Engineer: The surface our nanobody covers is a patch of strands, flanked by loop and helix residues, on an aldehyde-activating protein from Gammaproteobacteria.

The target sequence is: MNYSSTCSCGKVAIKISLPKNIEEYEPRACDCDFCMARSLSYLSDSNGQLKVYHSSELEPFKQGSEQASFWQCSSCHDLVVVTCEIDNHTKGAINARMFEKQYNLKPAVSVSPKTLAPEEKLNRWNTVWLKVEFCD

The starting binder is: EVQLLESGGGLVQPGGSLRLSCAASGRTSSLALMAWFRQAPGKERELVSEIFISGRAEYADSVKGRFTISRDNSKNTLYLQMNSLKPEDTAVYYCNALSASRGQRDLYWGQGTLVTVSS

The predicted pose of the binder on its target:
């Protein structure tokens, strides 16, 4: 099933392919200070994929343990996707707010990835995150 | 606010063609994604085709090669050229738009236009 959206200024476009209806997913809300302050939650599925168009309009930054890159629109500062590199592949999770106007998403569930060792975080991300392709 | 008004529906024979239009009015400078959906009698509404403001288009498998979506950003008008029409293309066709401007996204629907394909 394919779903499309944009950041709040329209410069960055995304298309996500999911094996299930997007409304069946429970967004995951990280309980770290950064994510809580911004009310961030994420969608992913290891059998899905995400294409990010006009990715040159995104700027990366690091937070917390700095294992993942956070990508925000350079114009509107919407957080679009968080990624990491695993075995020469980009894996990631999309900000659930990208779809909140179009779909009735389930309430987010709290998660605490900060309690995991760095290798455990990478292993968890590899089993739950999307394949990500940045397209220009 | 954005209003969407579809036109161009009608009755056509199998193998025929129709061109749907959707005129957008109001605050239209930020329609980042526009789409056609359809709903056949007794069926769920389904995505037919979508087009980003950049011109990048996507199609449902059932219409690939027969339908062409386009948009004229200067006229704020969305089009659907429907060729080689089949009875299973009979549905109400809805215009849909996602606006995206400075910190806000909003979703809009048109009222629909009926397309009937029958001999």

How do they meet?

Analyst: All structures and binding effects here are predicted by computation, not measured in a laboratory. Numbering runs sequentially along each chain, without an antibody scheme.

The binder's CDR1 and CDR2 loops cover the strands. Its L33 and E50 meet target S4, F52 rests on target T6 and A13, R56 meets target Y53, and E58 pairs with target K15. In CDR3, S101 forms a backbone hydrogen bond with target S8, R105 reaches the backbone of target T6, R97 and M98, and L98 and L107 lie against target Q102.

Engineer: What does R56E do in the binder's CDR2?

Analyst: It is expected to reduce affinity. Arginine lies against target Y53 and hydrogen-bonds to it. Glutamate is shorter and oppositely charged, so it may lose both interactions, though the mutant has no reliable pose to confirm that. The starting design remains the template, meaning the best design so far, on which each mutant is built and judged.

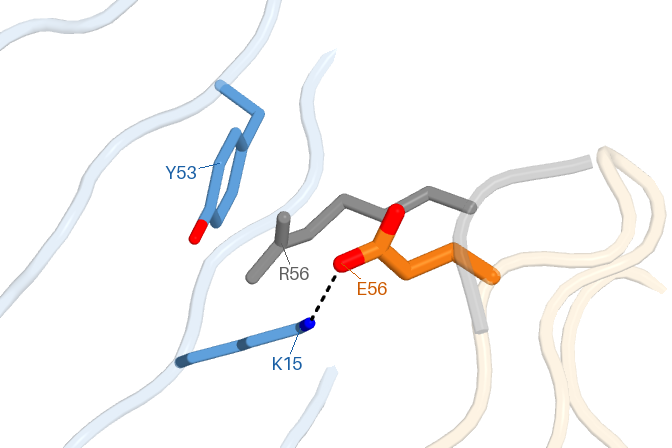
R56E near target K15 and Y53, with the old side chain gray, the new one orange and target residues blue. In every panel, a dashed line is a polar contact in that particular model; the text goes by what most predictions agree on, which may be fewer bonds.

Engineer: And S54T+R105H?

Analyst: The pair is expected to hurt. Binder S54 only grazes target H54, whereas R105 bonds to the target backbone and lies along S8 and M98. Histidine may lack the reach for this, but the mutant cannot be placed confidently, and neither mutation is isolated.

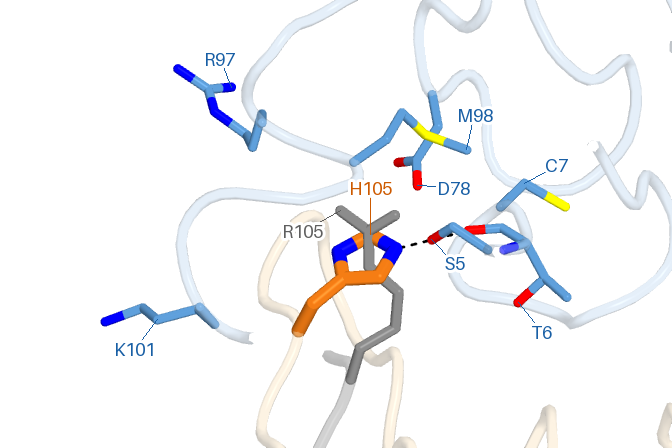
R105H amid target S5, T6, C7, R97, M98 and K101.

Engineer: How about R102Y in CDR3?

Analyst: That is expected to reduce affinity. Binder R102 makes only glancing contact with target S8, and no dependable pose emerges with tyrosine, so the contacts don't explain the loss.

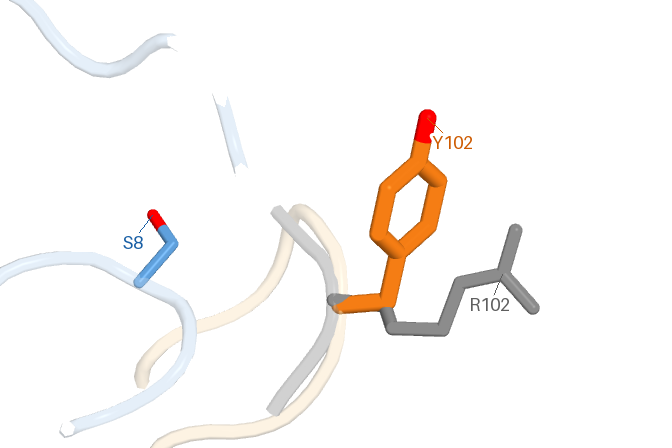
R102Y beside target S8.

Engineer: What happens with L33F in CDR1?

Analyst: It is expected to hurt badly. Leucine sits against S4, a small residue on a target strand. A rigid aromatic ring may not fit the same space, although the mutant's placement is too uncertain to show a clash.

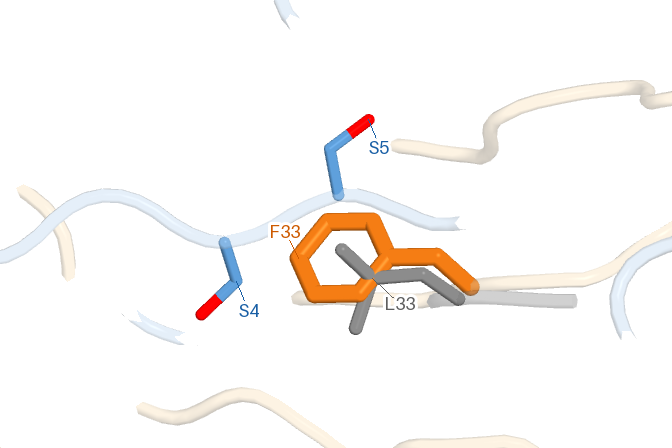
L33F laid onto the template's pose, near target S4 and S5.

Engineer: What about R56H+L98M?

Analyst: Together they are expected to reduce affinity sharply. They alter separate parts of the interface, where binder R56 meets target Y53 and binder L98 meets target Q102. No trustworthy pose results, and either the shorter histidine or the more flexible methionine could be responsible, or both.

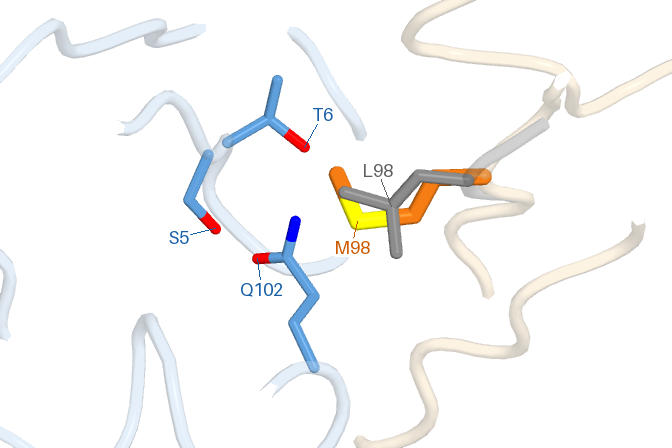
L98M near target S5, T6 and Q102.

Engineer: How does F52R fare in CDR2?

Analyst: This mutation is expected to hurt severely. The phenylalanine ring covers target T6 and A13, whose methyl groups offer a small nonpolar surface. Arginine probably suits it poorly because burying a charge is costly, but its own contacts cannot be established.

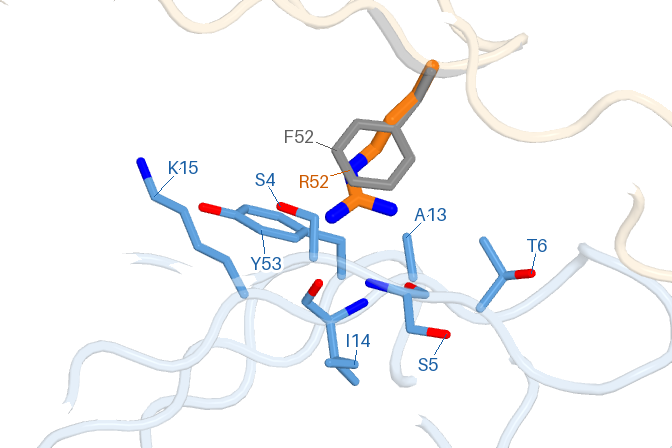
F52R laid onto the template's pose, with target residues including S4, T6, A13 and K15.

Engineer: And L33T?

Analyst: Threonine is expected to reduce affinity greatly, and it yields no convincing pose. Being shorter and more polar, it may fail to cover target S4 as leucine does. With phenylalanine also disfavored, this position seems to depend on leucine's particular size and shape.

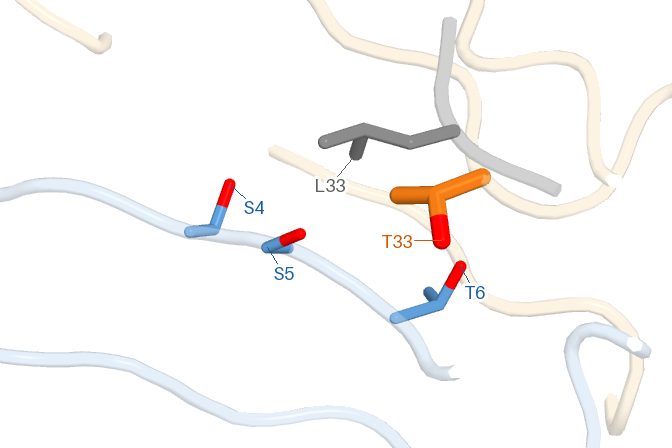
L33T beside target S4, S5 and T6.

Engineer: What does L107D do in CDR3?

Analyst: It is expected to hurt a great deal. Binder L107 leans on Q102 in a target helix. Aspartate offers little nonpolar surface and is costly to strip of water, which could explain the loss, though the new arrangement is unresolved.

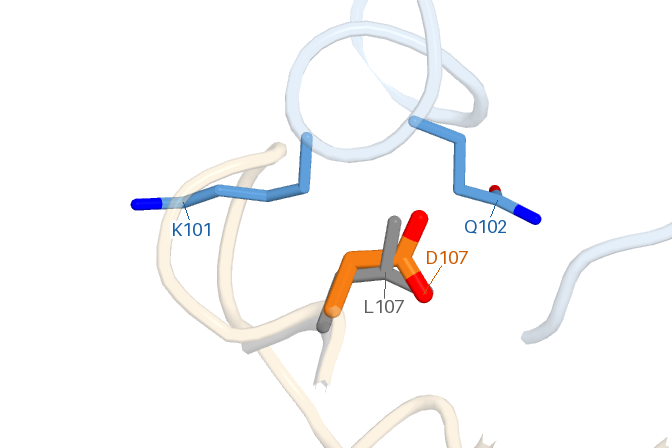
L107D laid onto the template's pose, near target K101 and Q102.

Engineer: What about E58F in CDR2?

Analyst: Affinity is expected to stay about the same. The salt bridge to target K15 gives way to a ring lying against K15 and Y53. Binder E50 takes over the pairing with K15, and binder A100 settles against target S8.

Meanwhile, binder R56 loses its hydrogen bond to Y53. Binder R105 trades packing for a hydrogen bond at S8 and loses its bond to the target M98 backbone. Gains and losses seem to cancel, and the template is unchanged.

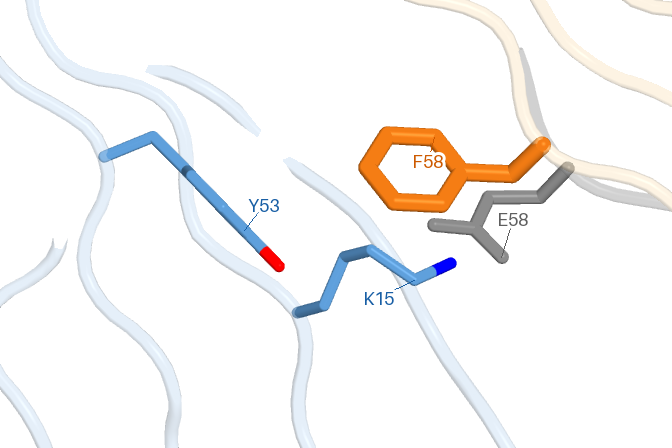
E58F beside target K15 and Y53.

Engineer: And S54D?

Analyst: It is expected to enhance affinity. Where serine only brushes target H54, aspartate forms a hydrogen bond with it. A carboxylate is a good acceptor for a histidine NH, and that apparently outweighs losing the hydrogen bond from binder R56 to target Y53. This mutant becomes the template.

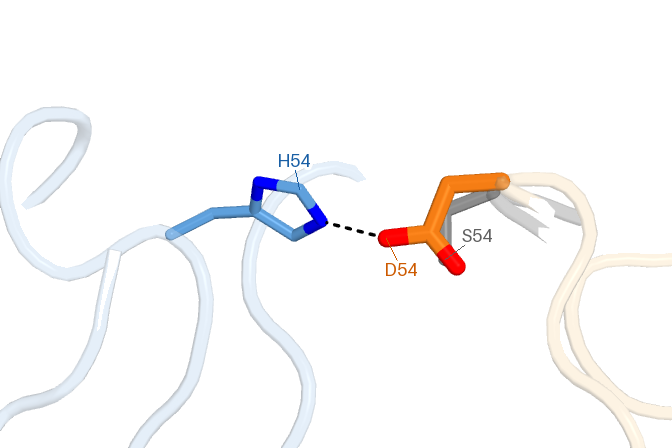
S54D beside target H54.

Engineer: On that template, what does E58F+R105K do?

Analyst: The combination is expected to help. Binder F58 lies against target K15 and Y53, while binder E50 replaces the lost salt bridge to K15. In the template, R105 bonds to the backbone of target T6 and R97 and rests on S8 and M98. Lysine keeps the T6 bond and the S8 contact, and its amino group also bonds to target S5 and the M98 backbone. Binder A32 eases away from T6.

Since E58F alone is neutral, lysine may supply the gain, but that comparison uses a different template, so the credit stays with the pair. Both mutations carry forward.

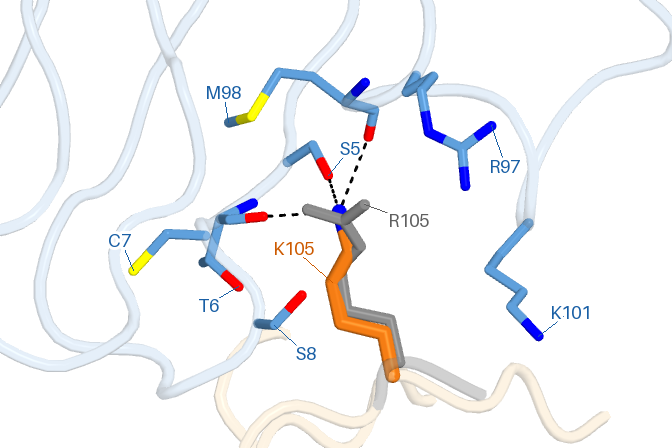
R105K amid target S5, T6, S8, R97 and M98.

Engineer: How does L33F+L107V compare?

Analyst: It is expected to reduce affinity steeply. The binder leucines touching target S4 and Q102 both change, and no credible pose remains. L33F alone is strongly disfavored in the starting design and could account for this, leaving valine's effect unknown.

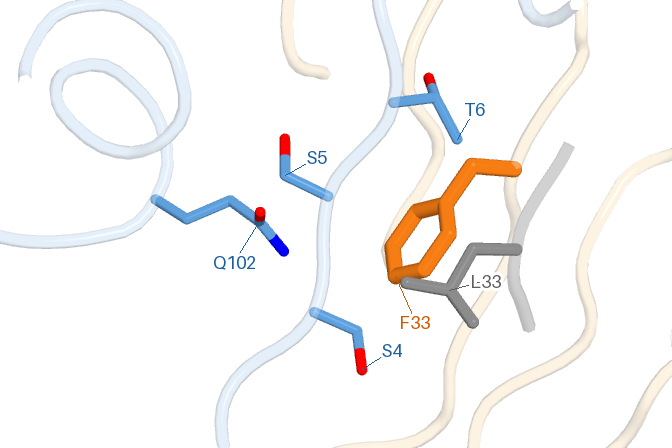
L33F near target S4, S5, T6 and Q102.

Engineer: What about G103T in CDR3?

Analyst: That is expected to hurt. Either residue only skims target S8, and binder A100 even gains contact with target C9, so the contacts give no explanation. Perhaps the loop needs a backbone shape that glycine adopts more easily than branched threonine.

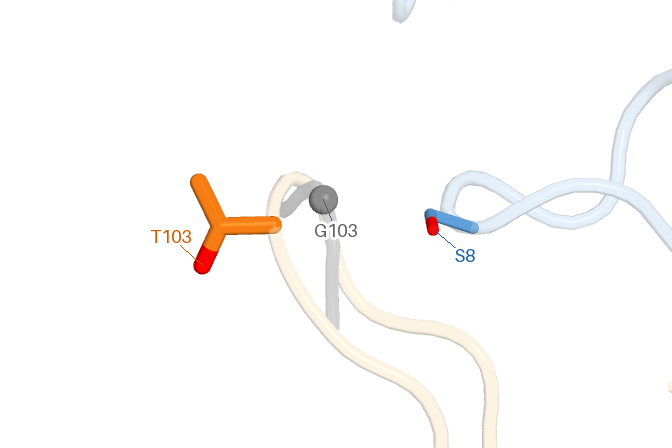
G103T beside target S8.

Engineer: And S101L in the same loop?

Analyst: It is expected neither to help nor to hurt appreciably. Serine and leucine make the same backbone-to-backbone hydrogen bond with target S8, which probably explains why the side chain matters little. The template keeps serine.

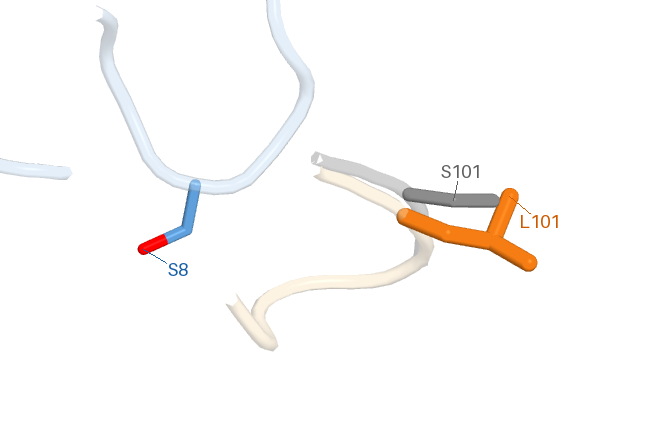
S101L beside target S8.

Engineer: What comes of F52M+G103A?

Analyst: This pair is expected to hurt substantially. Binder F52 spans target S4, T6 and A13 in the template, while G103 hardly reaches target S8. Methionine lacks the flat ring, and alanine may restrict the loop. The mutant has no reliable pose, and the two effects cannot be separated.

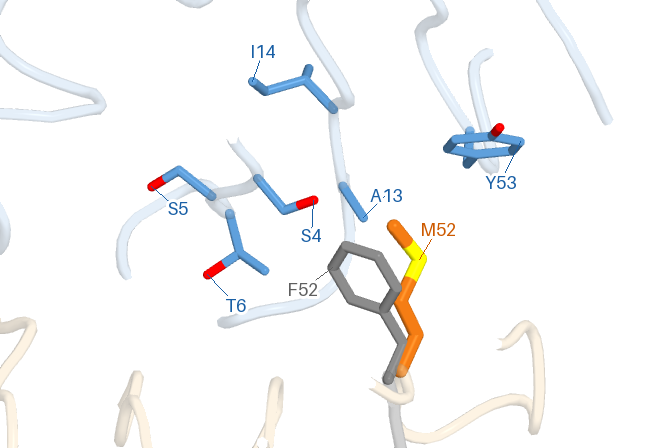
F52M with target residues including S4, T6, A13 and Y53.

Engineer: How about A32T in CDR1?

Analyst: It is expected to reduce affinity. Alanine scarcely meets target T6 and G10, whereas threonine presses against both and hydrogen-bonds to T6. Binder A100 also gains contact with target S8. These contacts don't explain the loss, and they show that a fuller interface need not be a better one.

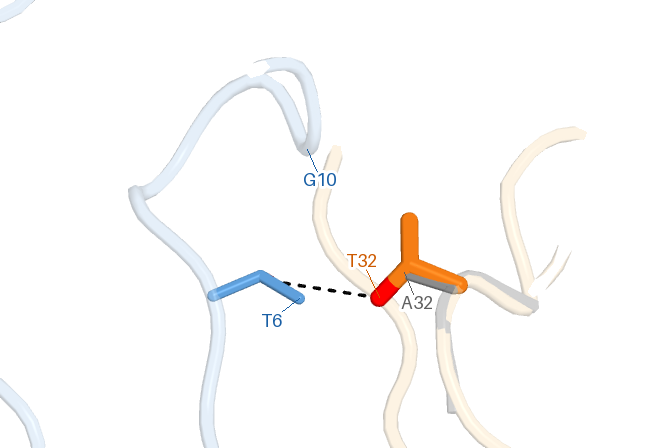
A32T near target T6 and G10.

Engineer: What does R56I do?

Analyst: Isoleucine is expected to enhance affinity. In this template, arginine rests on target Y53 without its original hydrogen bond. Isoleucine keeps that contact with a compact, nonpolar side chain, which plausibly suits the ring and has less flexibility to lose. That also fits the losses with the mutants carrying polar glutamate or histidine here, although those use the starting template. Binder E50 loses its salt bridge to target K15, yet R56I joins the template.

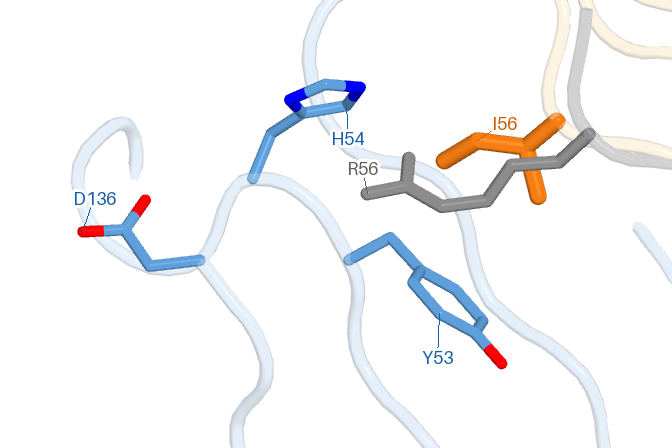
R56I near target Y53, H54 and D136.

Engineer: And R102Q+L107E?

Analyst: They are expected to hurt. Binder Q102 grazes target S8, as arginine does, and also C9, while binder E107 retains leucine's contact with target Q102. Binder E50 regains its salt bridge to target K15, and binder L98 meets target S5, so lost contacts aren't the explanation. The L107D result suggests that negative charge is unwelcome at 107, but R102Y is also disfavored, so either mutation could contribute.

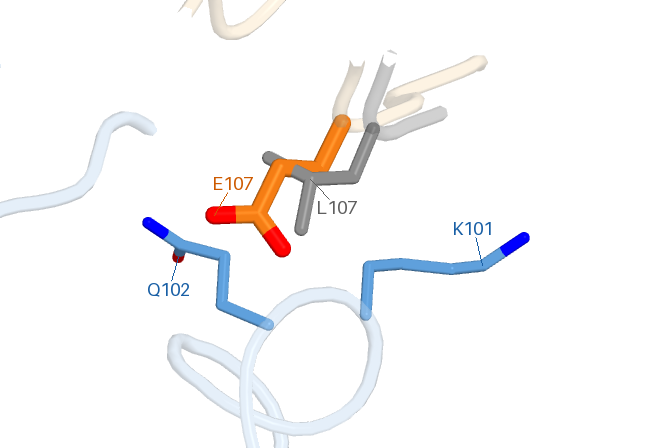
L107E beside target K101 and Q102.

Engineer: Which design comes out best overall?

Analyst: The one carrying S54D+R56I+E58F+R105K. Together these mutations are expected to enhance affinity greatly over the start, although confidence in the predicted interface is moderate.

Its sequence is: EVQLLESGGGLVQPGGSLRLSCAASGRTSSLALMAWFRQAPGKERELVSEIFIDGIAFYADSVKGRFTISRDNSKNTLYLQMNSLKPEDTAVYYCNALSASRGQKDLYWGQGTLVTVSS

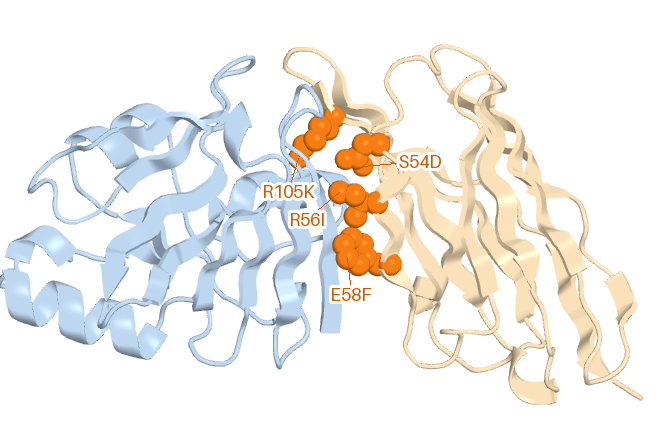
The whole final complex, with the target pale blue, the binder pale orange and side chains that differ from the start as orange spheres.

Engineer: So what does this target want from a binder?

Analyst: The predictions favor nonpolar side chains over its strands: binder L33 on target S4, F52 across S4, T6 and A13, and I56 against Y53. They also favor specific polar partners, with binder D54 bonding to target H54 and E50 retained against S4. Binder F58 and K105 are favored as a pair, the ring covering target K15 and Y53 and the long, positive side chain reaching S5 and the backbone of T6 and M98. Binder leucines 98 and 107 stay against target Q102, while position 101 bonds through its backbone and accepts serine or leucine.

The predictions argue against resizing binder L33, giving up the ring at 52, or placing negative charge at 56 or 107. They also favor keeping A32, R102 and G103, where replacements are expected to hurt even though the original residues hardly touch the target.